# Tuning a nanobody against a bacterial pterin dehydratase

The starting design was a 119-residue nanobody set against a putative bacterial pterin-4-alpha-carbinolamine dehydratase. All structures and outcomes here were computed predictions, and real binding may differ.

Target: MSLAAKTCVPCKGGVDPLSRADAERYLSEIPGWQLSEDGRRIQREYKFKNFVQALAFVNKVGGLAEQEAHHPEIRFGWGHAQIELWTHKINGLHENDFIVAAKIDQPD

Starting nanobody: EVQLVESGGGLVQAGGSLRLSCAASGFTDDYADDYWYRQAPGKQRVVVASINSDDTPAYSNSVKGRFTISRDNAKNTVYLQMNSLKPEDTAVYYCARKTFLTTGPKWHWGQGTQVTVSS

The predicted pose of the binder on its target:
Amino acid sequence: MSLAAKTCVPCKGGVDPLSRADAERYLSEIPGWQLSEDGRRIQREYKFKNFVQALAFVNKVGGLAEQEAHHPEIRFGWGHAQIELWTHKINGLHENDFIVAAKIDQPD
Amino acid sequence: EVQLVESGGGLVQAGGSLRLSCAASGFTDDYADDYWYRQAPGKQRVVVASINSDDTPAYSNSVKGRFTISRDNAKNTVYLQMNSLKPEDTAVYYCARKTFLTTGPKWHWGQGTQVTVSS
Repeated sequence: MSLAAKTCVPCKGGVDPLSRADAERYLSEIPGWQLSEDGRRIQREYKFKNFVQALAFVNKVGGLAEQEAHHPEIRFGWGHAQIELWTHKINGLHENDFIVAAKIDQPD
Repeated sequence: EVQLVESGGGLVQAGGSLRLSCAASGFTDDYADDYWYRQAPGKQRVVVASINSDDTPAYSNSVKGRFTISRDNAKNTVYLQMNSLKPEDTAVYYCARKTFLTTGPKWHWGQGTQVTVSS
């Protein structure tokens, strides 16, 4: 089952974050996403012609995040957006982070 | 009318090379991300390579070091150079382009080209 076909599950406290090795295995399924230096976050940047295109993209990401009940940090402006994912309860990466990342890049 | 057309597929022996081309026409977008996907018999379609709007490539682990994605903007063509081919690379290969509209991202697909790697 591909990452994009999975559904996020609530992350309970006490679960260890993914190791860097496990995170990198997930990352291979979502080319274009980058692991942070400390291995606790993933992020991707997107470019657009203007602000309206960036806003439309951000709104689509927001709707997807609401459906999965798992939310990124989003920074955007004229011609760009950065999407950052991690699981706050464990201060690190969980499979959910990669599921949302895969869905953001999944064709309809 | 936008269109993506793949070419360059075929039958090749293991260890061989192929170069796929994806000719894009009718696109007027300034920024697009281009992709190669593949679908092996009985399997889901998966991404193997991408090249973003700033020409940064990325690869799945299964093809890293063997495949190279590139783009010639003057010819509106995306390429996939496939070296050291293995039987498990046998699949239909699809070119895809993600463009960004005022209403959100939009995906475009080619019809695919068959790659068969014999042992």

Numbering runs sequentially along each chain, without an antibody scheme. In the binder's CDR3 loop, Phe100 lay against target Phe48 and Phe57, Pro105 met target Phe57 and Lys60, and Lys98 paired with target Asp105. In CDR1, Tyr31 covered target residues 47 to 49, while Asp30 and Asp33 formed salt bridges with target Lys49 and Arg44, respectively. Binder Tyr37, Trp107 and Trp109 gathered around target Pro107, and binder Val47 and Ala58 rested on target Pro31.

## Step 1: S50W

With S50W, predicted binding deteriorated versus the starting baseline. Binder Ser50, in CDR2, had only grazed target Pro31 and Gly32, whereas tryptophan pressed against both and reached target Arg44. The added contact brought no benefit, perhaps because the large ring crowded this site. Serine stayed.

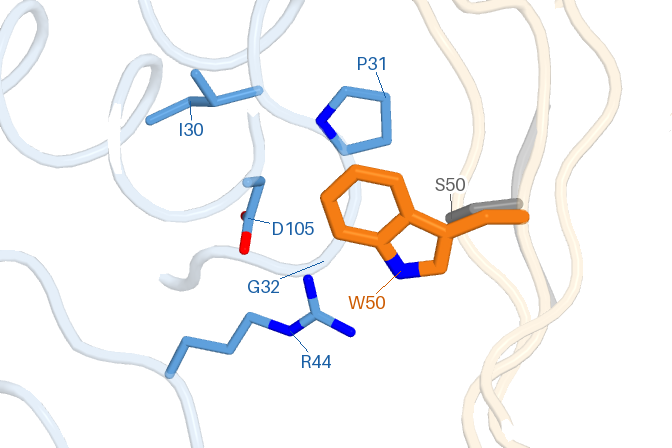
S50W near target Pro31, Gly32 and Arg44, with the old side chain gray, the new one orange and target residues blue. These views use one predicted model apiece and draw its polar contacts as dashes; only those that persist from model to model count as bonds in the text.

## Step 2: F100W+L101G+P105Q

Introducing F100W+L101G+P105Q brought a steep decline in predicted binding. Binder Phe100 and Pro105 had shared target Phe57, with binder Leu101 brushing target Gln53 and Ala56. The variant could not be placed reliably and was dropped. Disrupted hydrophobic packing was a plausible cause, but no single substitution could be blamed.

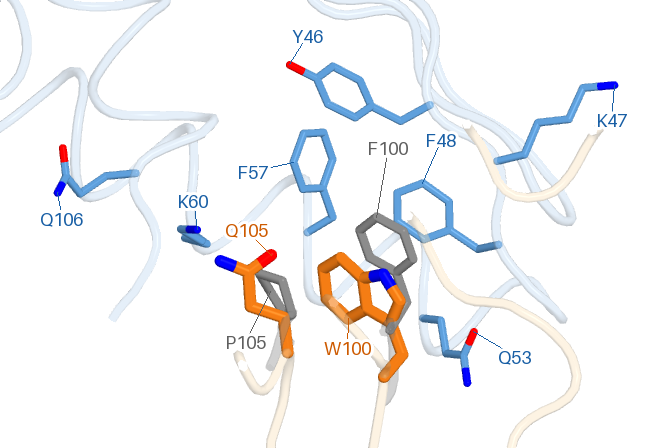
F100W and P105Q beside target Phe48, Phe57 and Lys60.

## Step 3: Y31R+D33S+N52Y

The Y31R+D33S+N52Y substitutions severely compromised predicted affinity. They removed the binder ring covering target Lys47, Phe48 and Lys49, took away the acid paired with target Arg44, and enlarged a residue beside that arginine. A more positive loop may have suited this basic surface poorly, though no dependable pose emerged to show it. The baseline stood.

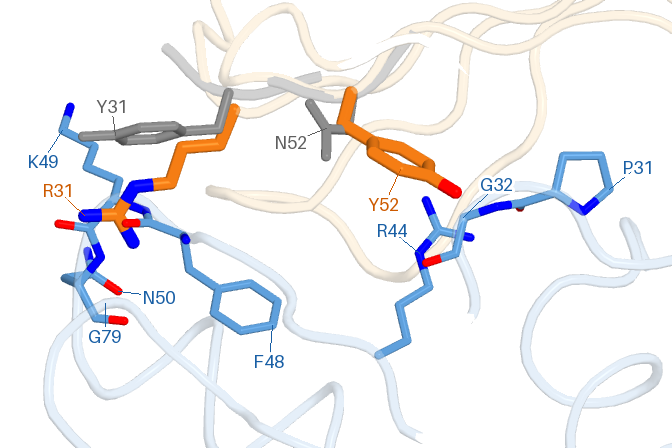
Y31R and N52Y, laid onto the earlier design's pose, near target Arg44, Phe48 and Lys49.

## Step 4: T102D

For T102D, the computed effect on binding was favorable. This CDR3 residue leaned on target Val52 both before and after, so the contacts did not explain the gain. A carboxylate may have suited the nearby polar target residues Asn50 and Gln53. The variant became the baseline.

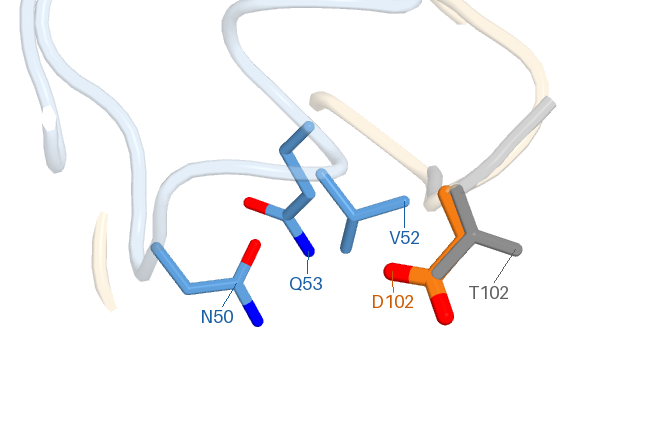
T102D beside target Asn50, Val52 and Gln53.

## Step 5: S50I+N52D+D102W

With S50I+N52D+D102W, modelled binding fell far below the baseline. Binder Ile50 met target Pro31 and binder Trp102 stayed on target Val52, but binder Asp52 lost the hydrogen bond that asparagine made to target Arg44 in the baseline.

Although binder Phe100 gained packing on target Gln53, the salt bridges to target Arg44 and Asp105 disappeared, as did binder Tyr31's contact with target Lys47. Such scattered losses suggested a shift across the interface, and the set was discarded.

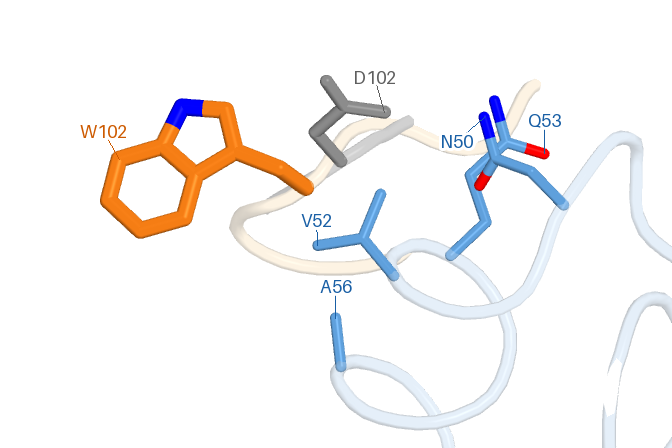
D102W near target Val52, Gln53 and Ala56.

## Step 6: G104W

Introducing G104W produced a large drop in expected binding. Binder Gly104 had made glancing contact with Ala56 on a target helix, and the variant had no trustworthy pose. Glycine needs little room and allows unusual backbone angles, and CDR3 may have depended on either property. It was retained.

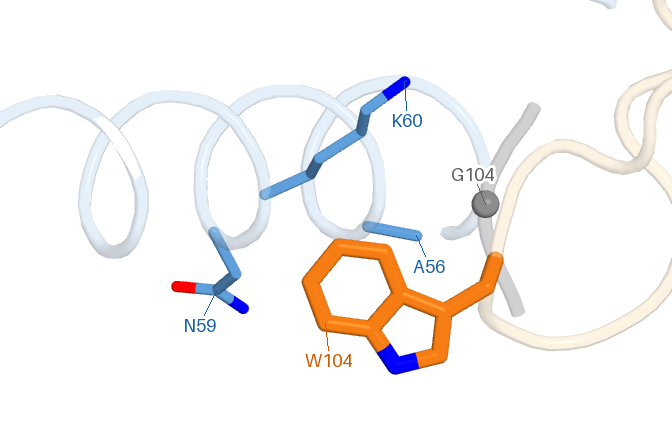
G104W beside target Ala56, Asn59 and Lys60.

## Step 7: Y31I+D33V+Y35Q

The Y31I+D33V+Y35Q substitutions in CDR1 weakened predicted affinity. Binder Ile31 kept target Lys47 and Phe48 but no longer reached Lys49. Around target Arg44, binder Val33 could not form a salt bridge, binder Gln35 made no lasting contact, and binder Asn52 lost its hydrogen bond. Any of these losses could have mattered, and the baseline was kept.

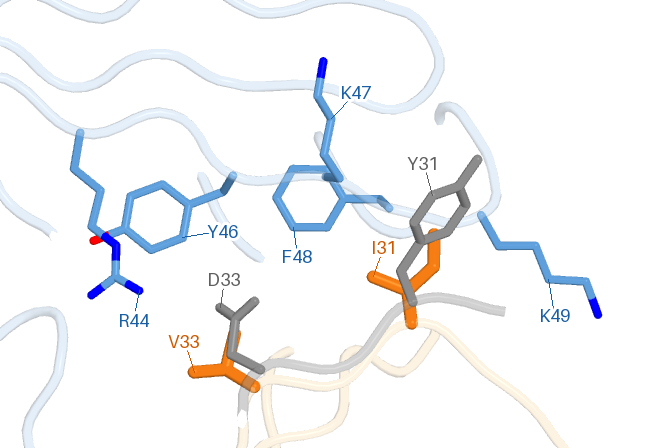
Y31I and D33V near target Arg44, Lys47, Phe48 and Lys49.

## Step 8: L101I

The predicted effect of L101I on binding was roughly neutral. Both isomers at this CDR3 position only skimmed target Gln53 and Ala56, so moving the side chain's branch point probably had little packing to alter. Leucine remained.

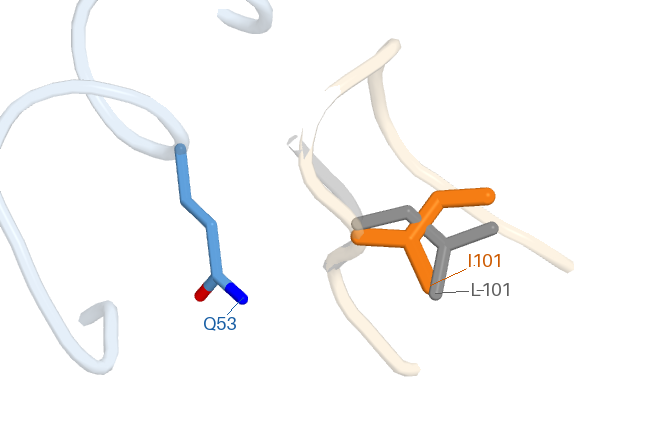
L101I beside target Gln53.

## Step 9: F100L

With F100L, computed binding deteriorated sharply. In the baseline, binder Phe100 nestled among target Tyr46, Phe48 and Phe57. Leucine preserved the backbone hydrogen bond to target Gln53 but reached only Phe48 of the three rings.

Binder Gln44 gained a hydrogen bond to target Ser2, yet the salt bridges to target Arg44 and Asp105 and binder Tyr31's packing on target Lys47 were lost. Hydrophobicity alone seemed insufficient: the broad phenyl ring probably helped seat the whole binder. Phenylalanine stayed.

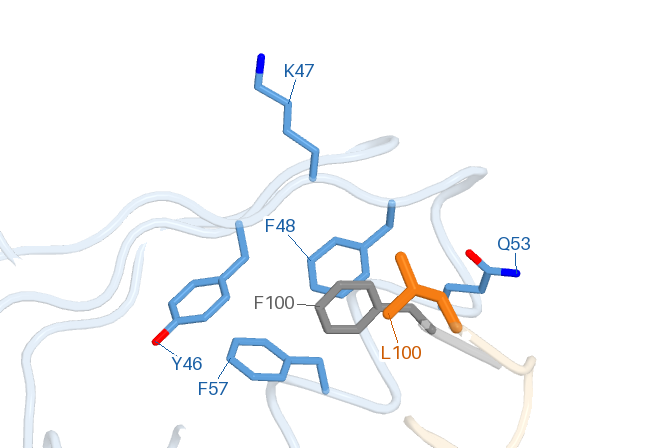
F100L among target Tyr46, Phe48 and Phe57.

## Step 10: D30E+L101I+G104L

Introducing D30E+L101I+G104L gave much poorer predicted binding. The original binder residues had only light contacts, with target Lys49, Gln53 and Ala56, and the variant could not be positioned with confidence. Steps 6 and 8 made the loss of binder Gly104 the leading suspect, though D30E could not be cleared. None was carried forward.

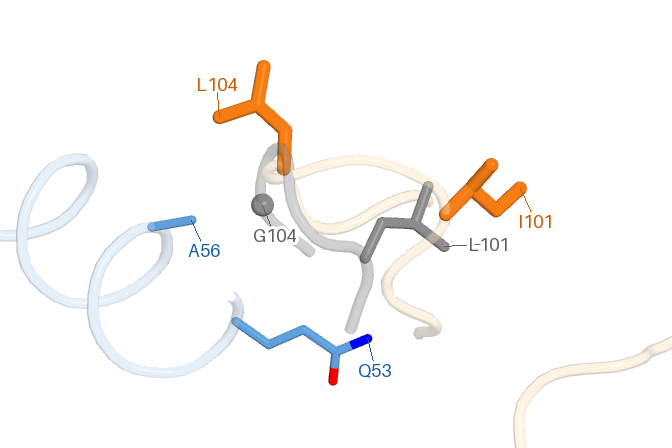
L101I and G104L near target Gln53 and Ala56.

## Step 11: D102L

The D102L substitution badly compromised modelled affinity. Binder Asp102 had rested on target Val52, which might seem a natural partner for leucine, but no reliable pose resulted. The polar surroundings may have mattered more than that one hydrophobic neighbor. Aspartate was kept.

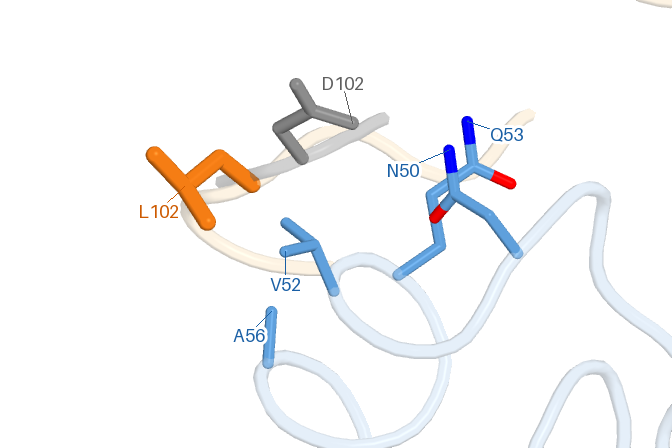
D102L beside target Asn50, Val52 and Gln53.

## Step 12: D33E+D55G+Y59M

For D33E+D55G+Y59M, the expected effect on binding was favorable. Binder Glu33 maintained the salt bridge to target Arg44 with a longer side chain. In CDR2, position 55 had no stable target contact before or after, and Met59 still grazed target Pro31 while giving up tyrosine's faint contact with target Ser28. These differences did not reveal the source of the gain. All three substitutions entered the baseline.

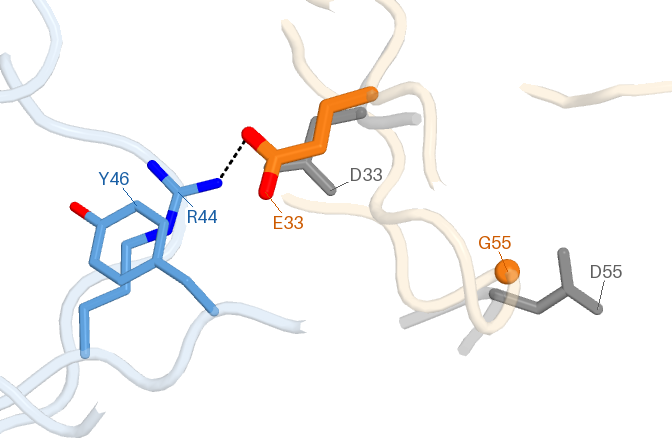
D33E and D55G with target Arg44 and Tyr46.

## Step 13: E33L

With E33L, predicted binding held about steady versus the baseline. Binder residue 33 traded its salt bridge to target Arg44 for packing on target Tyr46. New hydrogen bonds joined binder Lys98 to the backbone of target Ile104, and binder Asp102 to target Gln53. These gains may have offset the lost charge pair, which appeared replaceable. Glutamate remained in the baseline.

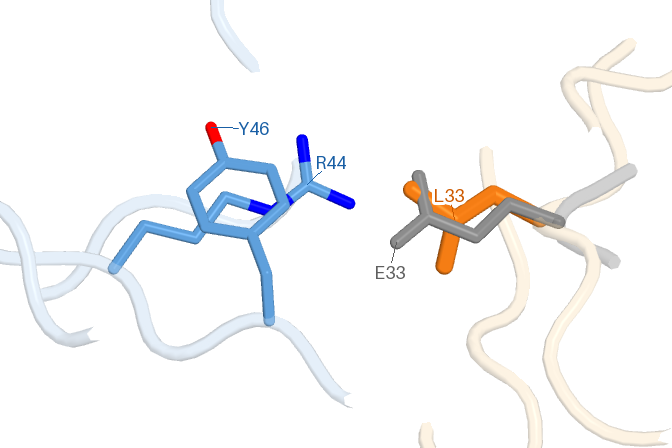
E33L beside target Arg44 and Tyr46.

## Step 14: E33D+Y35W+D102T

Introducing E33D+Y35W+D102T led to a large decline in computed binding. Binder Asp33 still paired with target Arg44, binder Thr102 still met target Val52, and binder residue 35 went from brushing target Arg44 to lying against target Asp105. The contacts offered no clear explanation, although the set undid the beneficial T102D. It was set aside.

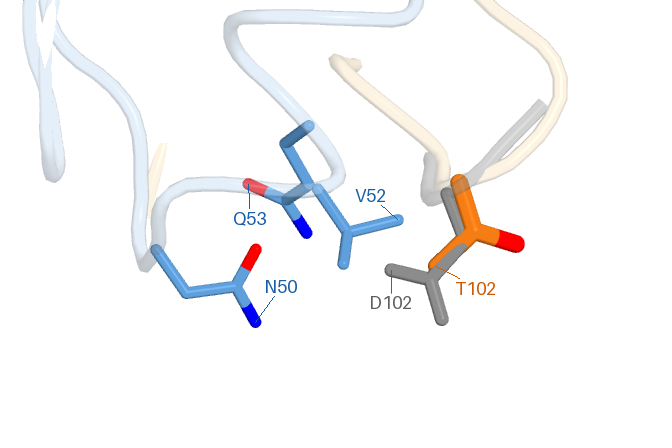
D102T near target Asn50, Val52 and Gln53.

## Step 15: Y35N

The Y35N substitution reduced predicted affinity. Binder Tyr35 had touched target Arg44 only lightly, and the shorter asparagine made no consistent contact. Binder Asn52 also lost its hydrogen bond to that arginine, as in step 7, suggesting that the tyrosine helped organize its neighbors. It was retained.

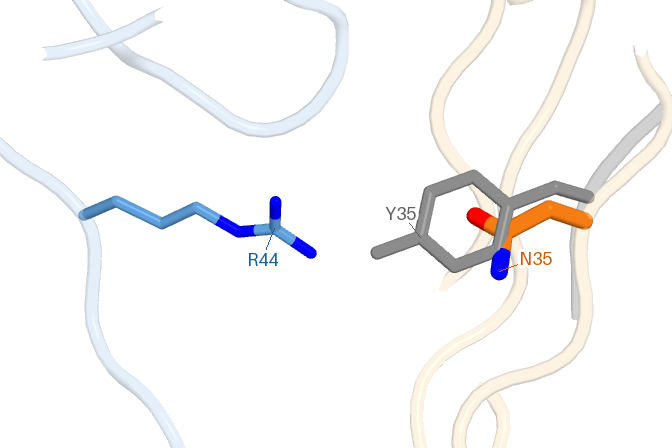
Y35N beside target Arg44.

## Step 16: K98R

The modelled effect of K98R on binding was favorable. Arginine at this CDR3 position kept the salt bridge to target Asp105, packed against that residue and hydrogen-bonded to the backbone of target Ile104. Elsewhere, binder Ser50 settled on target Pro31 and binder Asn61 gained a backbone hydrogen bond to target Ser28. The guanidinium group's reach and extra donors probably outweighed its closeness to the like charge of target Arg44. The substitution was adopted.

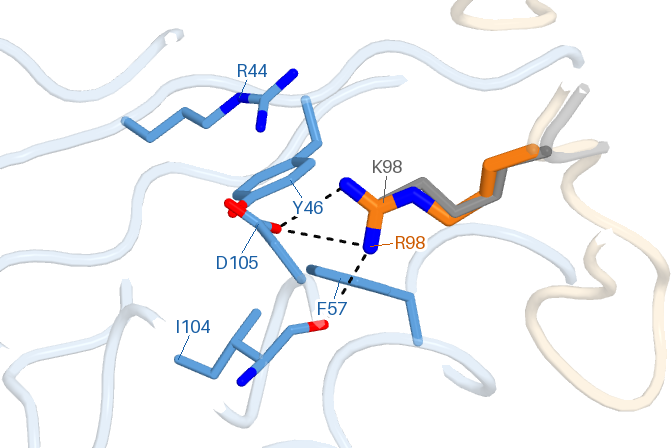
K98R near target Arg44, Ile104 and Asp105.

## The final design: D33E+D55G+Y59M+K98R+T102D

The best design combined steps 4, 12 and 16. It had a confidently modelled interface and was predicted to bind far better than the start.

Final nanobody: EVQLVESGGGLVQAGGSLRLSCAASGFTDDYAEDYWYRQAPGKQRVVVASINSDGTPAMSNSVKGRFTISRDNAKNTVYLQMNSLKPEDTAVYYCARRTFLDTGPKWHWGQGTQVTVSS

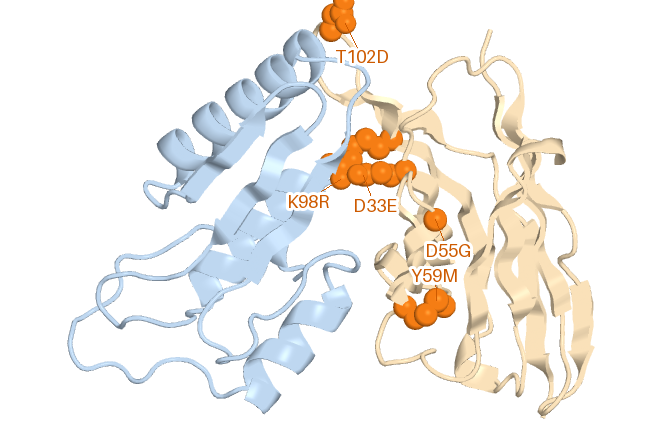
The final complex, with the target pale blue, the binder pale orange and side chains differing from the start as orange spheres.

## What this target wants from a binder

The predictions favored phenylalanine at binder position 100, against target Phe48 and Phe57, and arginine at 98, engaging target Asp105 and the Ile104 backbone. Aspartate did best at binder position 102. Around target Arg44, the preferred arrangement used binder Glu33, Tyr35 and Asn52, although leucine served about equally at 33.

Binder Tyr31 and Pro105 supplied further packing but were never changed alone. The binder's aromatic residues around target Pro107, and its Val47 and Ala58 on target Pro31, persisted without being tested.

The predictions argued against leucine at binder positions 100 and 102, bulk in place of Gly104 or Ser50, and shrinking Tyr35. They favored leaving those last three binder residues intact, even though each had at first made only faint contact with the target.